# Mutating a nanobody against an Agromyces GAF domain-containing protein

Target, a GAF domain-containing protein from Agromyces, or possibly one domain of it: MTLPAGVAEAVERHPELPPFRLLLPAGWTRHLPTDDEERELLARMRERIRPLGRPDLEFQLTAGTKAAFRELRAKDGIAMYLPTEVGESTAVPMSMSACRITGPDGRPLDGQVAELFRRHGAEFLGDDRTIVRWRRTFATLPGLERVGTEQVNHLVPVPGTGRRVGVLLSTAILRDPGDPVEGIDLDALVAFADAIASTFAWAPSRGAAGD

Starting nanobody (VHH): DVQLVESGGGLVQAGGSLRLSCAASGFTFSSYIMYWGRQAPGKGREWVSGISQEGDETAYASSVKGRFTISRDNAKNTLYLQMNNLKPEDTALYYCVKPAPPIPFYIGDPIKNGYWGQGTQVTVSS

This is the structural model for those sequences.
């Protein structure tokens, strides 16, 4: 699976990880979990919504964005990837985050991964068995699974940690969001998330001779 | 198991007041923005008010601004709606809403993708 033309490279550096990269779709931007990044994004959002005169939308965007940055910081977040520069007719109801995760009590993630395969439909993304992928559905109403949020997760173990540390890419997709592109196929958006995640690669460090 | 249990509804004369409460459980209440929504007879669901995790930002639908006040008590896992100067058009089933996880930078329908409780009836007589 390939990404559309015009993709950009995002390179991530975290003090407790080897550097890694993703290819982002055209119009997607990268945001660190910092106060300055949050403030800048909120300012851009407010300019986008100011002409609408809608306090419900302004509150949703402001409070929702603050909550997303707060959660990202709380989860040892590395970055968030958002379609901030796509046109309104191509807006998609999705975001992706990257977080560092560790096994419980310093143990390998093996037990959690085994459970994902046994009970949560996990599978390897592609043939090389590097990326574990699973989906979660969060219903908004009991018994109405189609309304809510779909979460697509991709877990990449960090080399040299005995599978104790991983990078978790989490993609949230609103189902039936009432957006301007109603009728978007959820499976297509899930495949889109898989395509982005499939570009994951450990990047060479700048000082490879000393690393 | 997410549960939202609304209370405090009833029959009230126009110009009167009611205070709604919502007891929340099954999630970390203080980590979520919360909404009040309502549904009048024969109408669709309507967003009424929202409050941030810390309670420091609030917003209201234009039809209730100045009359309704949203608040929260994170120590008690409770959301409130103080409704003053009630009008017959405020007659509705009122719901506490836990929104779906936010999608940053996305403009969507703020009430469509949340978990709604069973509701509490408010009836305003003329």
């Amino acid at each position: 699976m390939t990404l559309p033309a015009g993709v950009a490279e995002a390179v991530e550096r975290h003090p407790e990880l080897p550097p890694f990269r993703l290819l982002l779709p055209a119009g997607w931007t990268r945001h660190l979990p910092t106060d300055d990044e949050e403030r800048e994004l909120l300012a851009r959002m407010r300019e986008r919504i100011r002409p609408l005169g809608r306090p419900d939308l302004e509150f949703q965007l402001t409070a929702g964005t603050k909550a997303a940055f707060r959660e990202l910081r709380a989860k040892d977040g590395i970055a968030m990837y958002l379609p901030t520069e796509v046109g309104e007719s191509t807006a998609v109801p999705m975001s992706m985050s990257a977080c560092r995760i560790t096994g419980p009590d310093g143990r390998p993630l093996d037990g959690q991964v085994a459970e994902l395969f046994r009970r949560h439909g996990a599978e390897f993304l592609g043939d090389d068995r590097t990326i574990v992928r699973w989906r979660r559905t969060f219903a908004t109403l009991p018994g109405l699974e189609r309304v809510g949020t779909e979460q697509v997760n991709h877990l990449v173990p960090v080399p040299g940690t005995g599978r104790r540390v991983g990078v978790l890419l989490s993609t949230a997709i609103l189902r039936d969001p009432g957006d301007p592109v109603e009728g978007i196929d959820l499976d297509a958006l899930v495949a889109f998330a898989d395509a982005i995640a499939s570009t994951f690669a450990w990047a060479p460090s700048r000082g490879a001779a000393g690393d | 198991d997410v549960q939202l249990v609304e209370s405090g509804g009833g029959l009230v004369q126009a110009g009167g007041s009611l205070r709604l409460s919502c007891a929340a459980s099954g999630f970390t209440f203080s980590s979520y923005i919360m909404y009040w929504g309502r549904q009048a007879p024969g109408k669709g669901r309507e967003w009424v008010s929202g409050i941030s995790q810390e309670g420091d930002e609030t917003a209201y639908a234009s039809s209730v601004k100045g009359r309704f006040t949203i608040s929260r008590d994170n120590a008690k896992n409770t959301l409130y709606l103080q409704m003053n100067n009630l009008k017959p058009e405020d007659t509705a089933l009122y719901y506490c809403v836990k929104p779906a996880p936010p999608i940053p930078f996305y403009i969507g329908d703020p009430i469509k993708n949340g978990y709604w409780g069973q509701g509490t009836q408010v009836t305003v007589s003329s």

Residues are numbered sequentially along each chain, not by an antibody scheme. All structures and binding effects were computed rather than measured, so they may be mistaken.

## The site

The site combined a helical face, including target F59, Q60 and K66, with a largely hydrophobic surface of strands and loops, including target M80, L82, P93, M94 and L174. The nanobody's CDR1, CDR2 and framework W47 met the helical face, while its long CDR3 spanned both regions.

Each step was compared with the parent sequence, meaning the best design up to that point. All mutations were in the binder.

## Step 1: D56→R

Binder D56, in CDR2, had no lasting contact with the target. Reversing its charge left predicted binding about the same. The arginine found no partner either, which probably explains the indifference, and the parent sequence was retained.

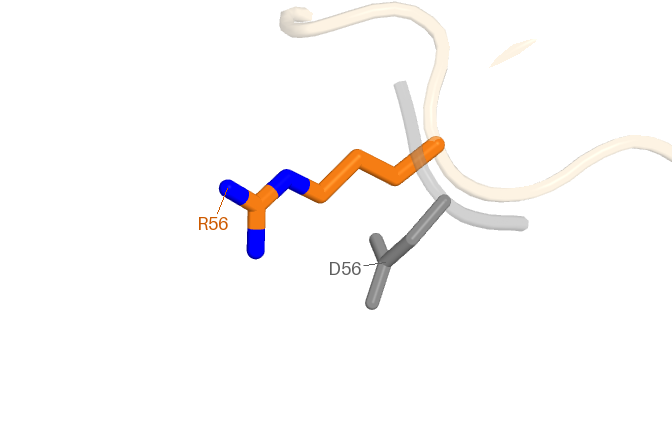
D56→R, with the old side chain gray and the new one orange; target residues are blue in close-ups, but none was near enough to draw here. Dashes in these pictures mark polar contacts in a single prediction; the text counts only contacts that most of the models share.

## Step 2: G50→S + S52→E

G50 and S52 in CDR2 both grazed target F59. With serine and glutamate in their places, computed binding went down.

S50 rested against target F59 and E52 formed a salt bridge with target R70. However, binder Y35 lost target F59, and binder E57 lost its salt bridge to target K66. The larger side chains may have displaced more useful contacts than they added. Neither was kept.

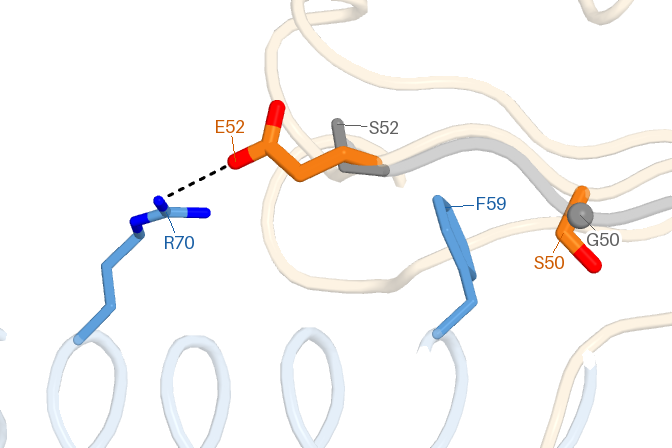
G50→S + S52→E beside target F59 and R70.

## Step 3: P104→N + Y106→G

In CDR3, P104 lay against target A68, M80 and L82, and Y106 covered target V92, P93, L174 and P177. The double mutant was far less likely to bind, by the model, and was discarded.

It could not be placed reliably on the target. Removing a rigid proline and a broad aromatic ring plausibly cost both loop shape and hydrophobic contact.

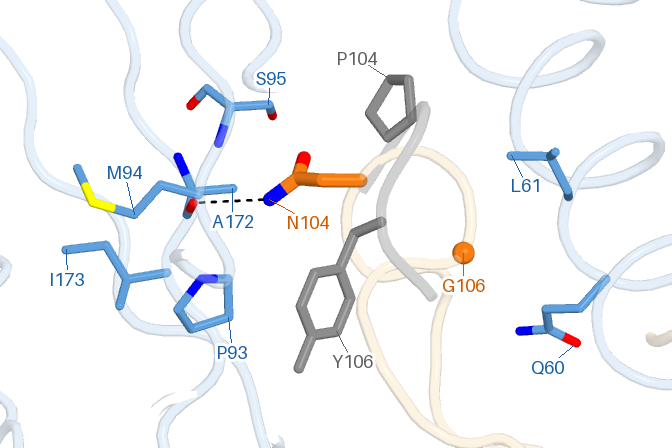
P104→N + Y106→G with target Q60, L61, P93, M94 and A172.

## Step 4: I103→N + G108→S + P110→R

Within CDR3, I103 contacted target P93, M94, A172 and L174, G108 brushed target L57 and Q60, and P110 sat against target D56, L57 and Q60. The combination ranked lower and was dropped.

In a shifted pose, N103 retained only target L174, S108 met target D179, and R110 reached target Q60 and L174. Binder P104 and F105 also lost contacts, suggesting a disturbance across the loop that could not be assigned to one mutation.

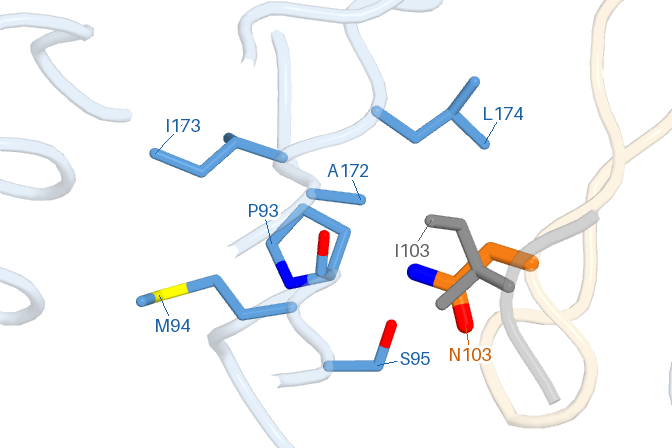
I103→N among target P93, M94, A172 and L174.

## Step 5: P104→L + N113→L

Leucines replaced P104, on the patch around target M80, and CDR3's N113, which hydrogen-bonded to the backbone of target G148, R175 and D176. Predicted binding was weaker, so the parent sequence stood.

L104 contacted target G64, T65, M80 and L82, while L113 touched only target L174. A leucine side chain cannot make hydrogen bonds, so their loss was one possible cause, and extra bulk at 104 was another.

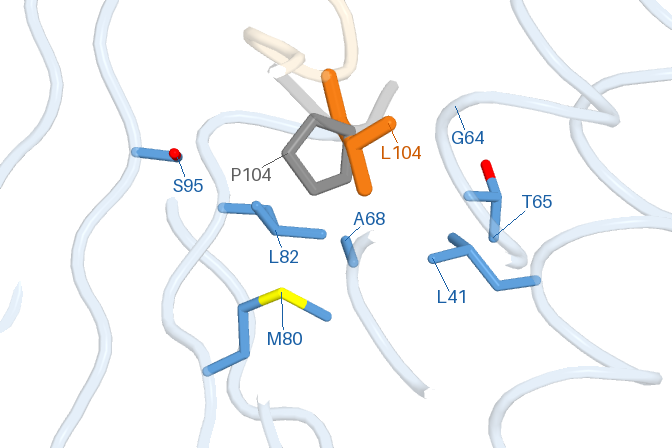
P104→L near target G64, T65, M80 and L82.

## Step 6: S52→N + I107→F

S52 lightly touched target F59, and I107 in CDR3 nestled against target R48, I49, L57 and L61. The mutant ranked about level with the parent sequence and was not adopted.

N52 remained marginal, and F107 kept only target I49. New contacts from binder V2 and K98 to target L141 may have offset the losses.

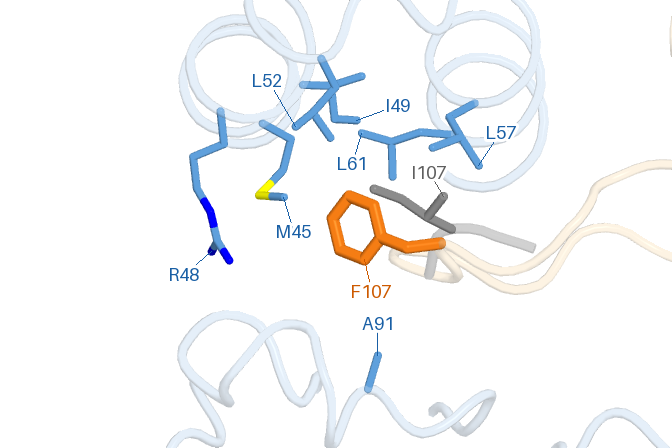
I107→F with target R48, I49, L57 and L61.

## Step 7: G108→L + K112→E + N113→Y

In CDR3, G108 skimmed target L57 and Q60, K112 formed a salt bridge with target D176, and N113 bonded to the target backbone. Computed binding hardly moved, and the parent sequence stayed.

The pose shifted and E112 had no stable partner. However, L108 made a backbone hydrogen bond to target Q60, and Y113 met target V147 and hydrogen-bonded to target D176. Gains and losses apparently balanced.

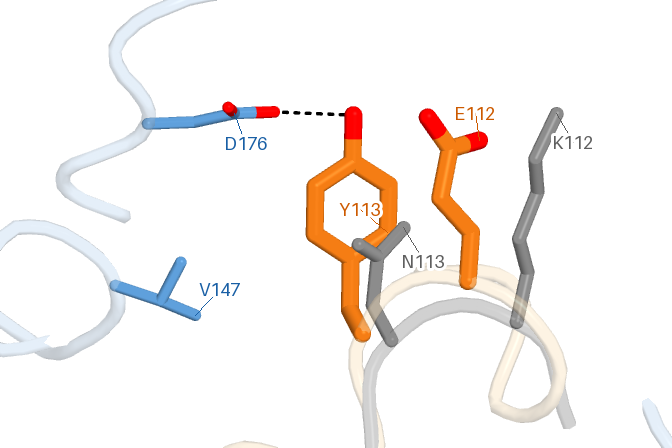
K112→E + N113→Y near target V147 and D176, with the old binder overlaid on the new pose.

## Step 8: P104→A

Alanine replaced the proline that lay on target A68, M80 and L82. Predicted binding was essentially unchanged, and the mutation was not carried forward.

A104 made only glancing contacts, while binder V2 and K98 gained contacts with target L141 and T140, respectively. Proline itself therefore seemed dispensable. The loss in step 3 more likely came from introducing asparagine, removing Y106, or both.

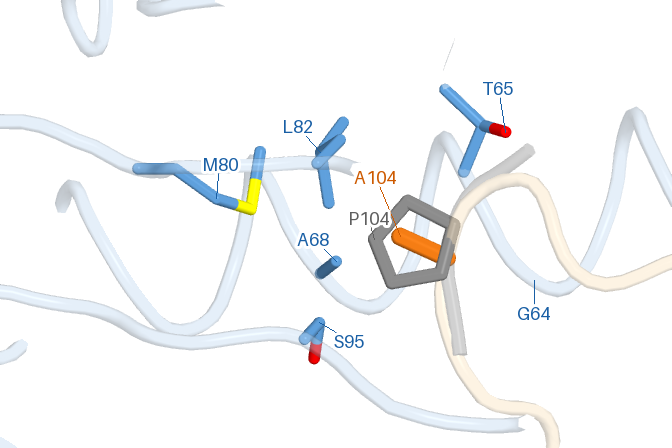
P104→A facing target G64, T65, A68, M80, L82 and S95.

## Step 9: I107→P + G108→A

I107 leaned on target R48, I49, L57 and L61, whereas G108 scarcely reached target L57 and Q60. This pair made predicted binding stronger, and the mutant became the parent sequence.

P107 held target L57 and L61, A108 made a backbone hydrogen bond to target Q60, and binder P104 gained target S95. Adding proline and removing glycine both restrict a backbone, so the pair may have steadied CDR3 in a suitable shape.

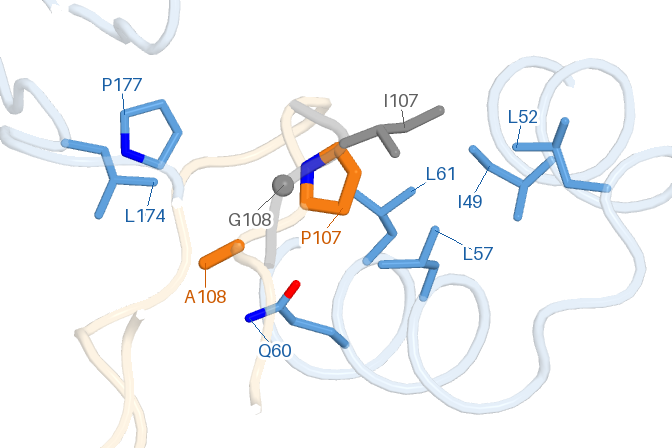
I107→P + G108→A beside target I49, L57, Q60 and L61.

## Step 10: Q53→F + A59→Y

In CDR2, Q53 grazed target A63 and A67, and binder A59 rested on target F59. With aromatic residues at both positions, computed binding fell sharply, and the pair was rejected.

F53 reached target A67 and R70, and Y59 covered target P55, D56 and F59. But the pose moved, separating binder W47 from target P55 and binder P107 from target L57. The rings may have levered other parts of the interface apart.

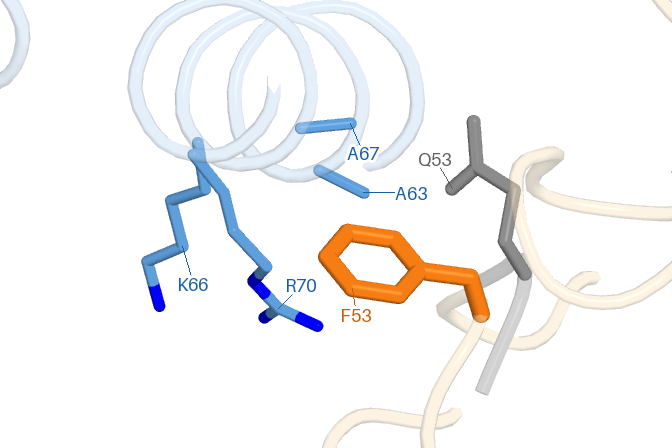
Q53→F near target A63, K66, A67 and R70.

## Step 11: P101→V

P101 in CDR3 lay against target T149. The valine variant was about as likely to bind, by the model, and the parent sequence was kept. V101 only brushed target T149 and L174, so this exchange of small nonpolar residues apparently added little.

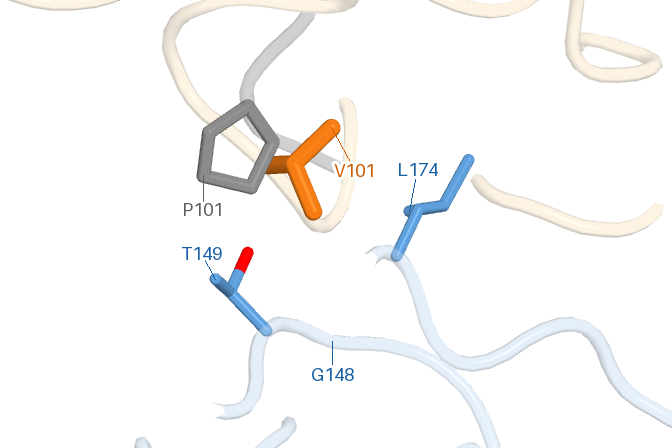
P101→V with target G148, T149 and L174.

## Step 12: D56→R

Binder D56 still lacked a steady partner when its charge was reversed in the current parent sequence. The ranking stayed about the same, and the mutation was set aside. R56 also made no lasting contact, consistent with a position outside the interface.

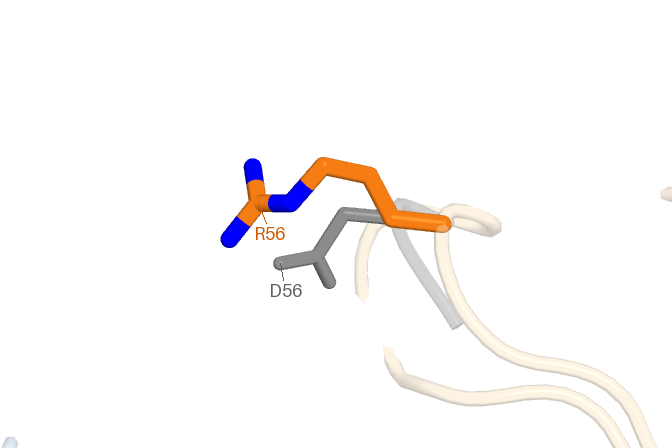
D56→R, with no target residue close enough to draw.

## Step 13: D56→G + P101→V + I103→E

Binder D56 was free of the target, P101 touched target T149, and I103 lay on target M94, A172 and L174. Computed binding went up, and all three mutations entered the parent sequence.

The pose shifted. G56 remained unengaged, V101 settled against target V147, G148 and L174, and E103 kept only target L174. Binder E54 gained a salt bridge with target R70, binder A100 met target V147, and binder F105 met target T65, although P102 and P104 lost contacts.

Since P101→V alone had been neutral, the gain probably needed at least one other mutation. A charged residue at 103 may have encouraged the loop to reseat, but no variant isolated that effect.

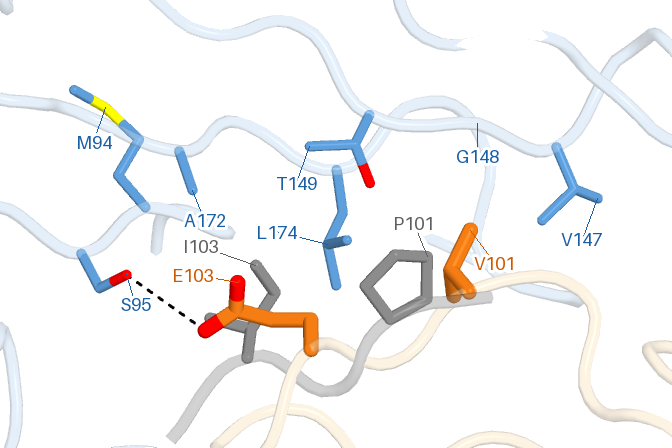
P101→V + I103→E among target M94, V147, G148, T149 and L174.

## Step 14: Y35→V + E103→D + A108→G

Y35 in CDR1 pressed on target F59 and hydrogen-bonded to target Q60. E103 touched target L174, and A108 made its backbone bond to target Q60. Shrinking all three gave much weaker predicted binding, and none was kept.

V35 and G108 had no stable contacts, and D103 barely reached target L174. Losing both bonds to target Q60 was a plausible cause, along with the loss of binder Y106's bond to the backbone of target M94.

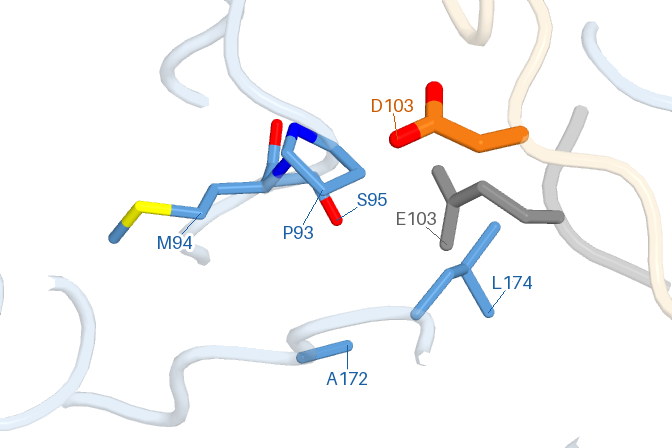
E103→D near target P93, M94, S95, A172 and L174.

## Step 15: Y106→V + P107→S + N113→I

Y106 now hydrogen-bonded to the backbone of target V92 and M94 while covering target P93, M94 and L174. P107 contacted target L57 and Q60, and N113 only skimmed the target around V147 and D176. The mutant ranked far lower and was discarded.

V106 kept only target L174, S107 made faint contacts, and I113 met target V147 as binder A100 and V101 lost it. Valine offers neither tyrosine's ring nor its hydroxyl, which probably contributed, and serine may have loosened the loop.

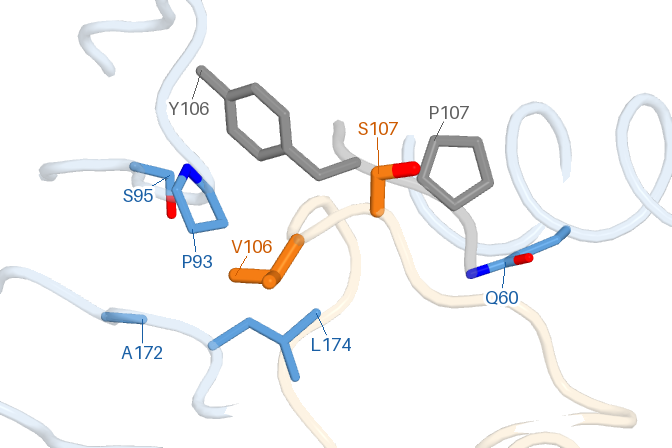
Y106→V + P107→S near target Q60, P93 and L174, with the old binder overlaid on the new pose.

## Step 16: I33→L + A100→R + Y115→D

I33 in CDR1 touched target F59 and Q60. In CDR3, A100 touched target V147 and Y115 touched target L141. The model made this mutant much less likely to bind, so the parent sequence remained.

L33 retained only target F59, R100 grazed target V147, and D115 had no steady contact. Charged side chains were probably poor partners for these nonpolar target residues, though the change at 33 may also have mattered.

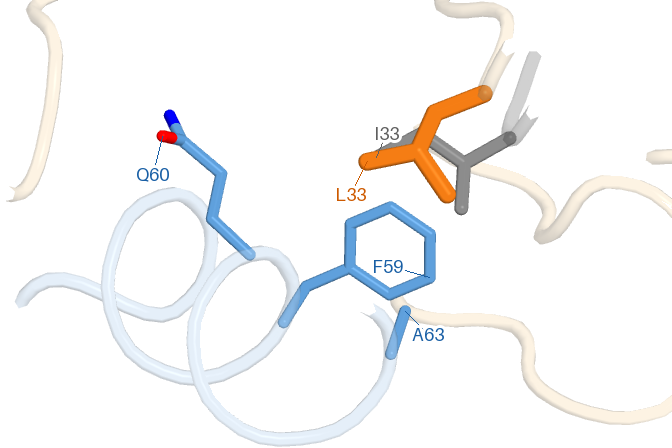
I33→L beside target F59, Q60 and A63.

## Step 17: G50→K + G114→N

G50 in CDR2 just reached target F59, as G114 in CDR3 did target L144. Computed binding dropped steeply, and both glycines were retained.

No trustworthy pose emerged, so contacts could not explain the result. Both steps that enlarged position 50 fared worse, hinting at limited room, but each included a second mutation.

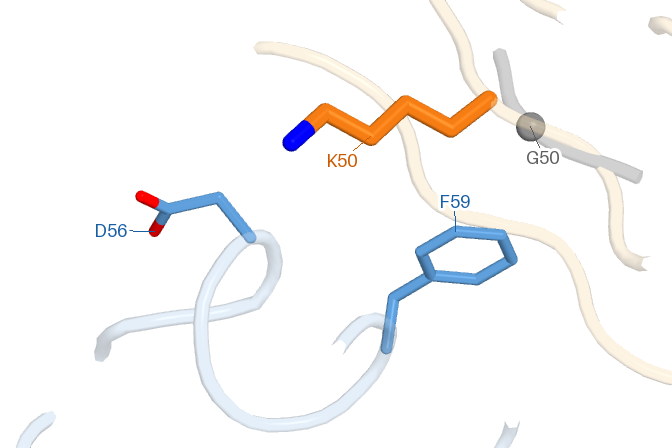
G50→K with target D56 and F59.

## Step 18: P102→R

P102 in CDR3 had only a glancing contact with target T149. With arginine there, predicted binding was stronger, and the mutation was kept.

R102 formed a salt bridge with target E71. The long, positive side chain probably helped by reaching a complementary charge from a position with little contact to lose.

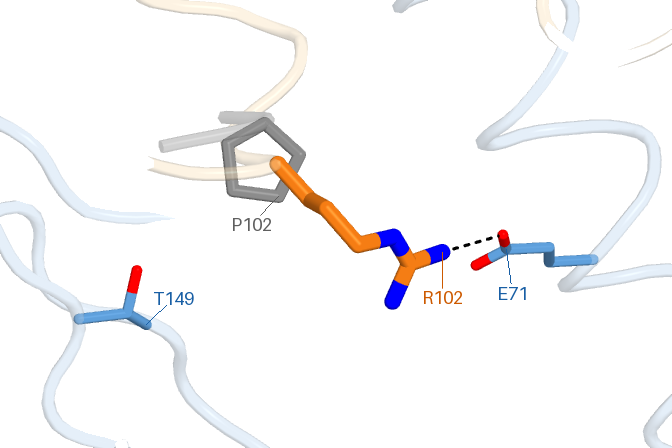
P102→R near target E71 and T149.

## The resulting design

The best design came from step 18 and ranked far higher than the start. It carried D56→G + P101→V + P102→R + I103→E + I107→P + G108→A, and its interface was predicted with confidence.

Final sequence: DVQLVESGGGLVQAGGSLRLSCAASGFTFSSYIMYWGRQAPGKGREWVSGISQEGGETAYASSVKGRFTISRDNAKNTLYLQMNNLKPEDTALYYCVKPAVREPFYPADPIKNGYWGQGTQVTVSS

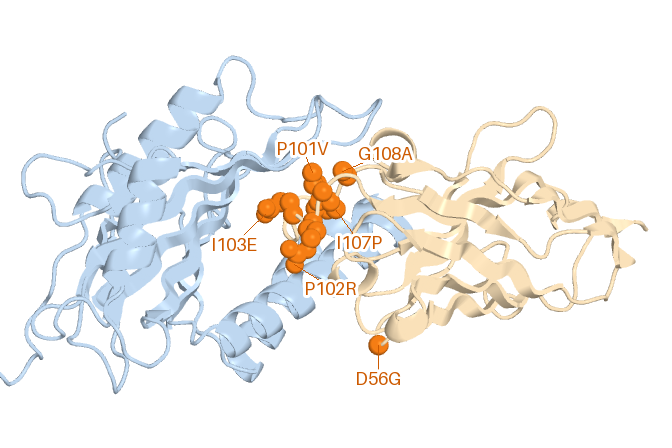
The final complex, with the target pale blue, the binder pale orange and side chains that differ from the start as orange spheres.

## What the predictions favored

The predictions favored a CDR3 that laid nonpolar and aromatic side chains across the hydrophobic surface. Binder A100 and V101 met target V147, F105 covered target M45, M80 and L82, and Y115 met target L141. Binder Y106 combined ring packing with hydrogen bonds to the backbone of target V92 and M94.

On the helical face, they favored binder I33 and Y35 against target F59 and Q60, with the compact P107 and A108 pair also engaging Q60. Complementary charges completed the modelled interface: binder R102 with target E71, the only gain traced to a single mutation, and binder E54, E57 and D109 with target R70, K66 and R54, respectively. Binder position 56 tolerated varied residues, 104 accepted alanine, and 103 did not have to be hydrophobic.

The evidence on what to avoid came from combined mutations and was less certain for any one position. The predictions disfavored designs that added bulk at binder 50 or at 53 and 59, put charges at 100 and 115, or removed the tyrosine at 35 or 106.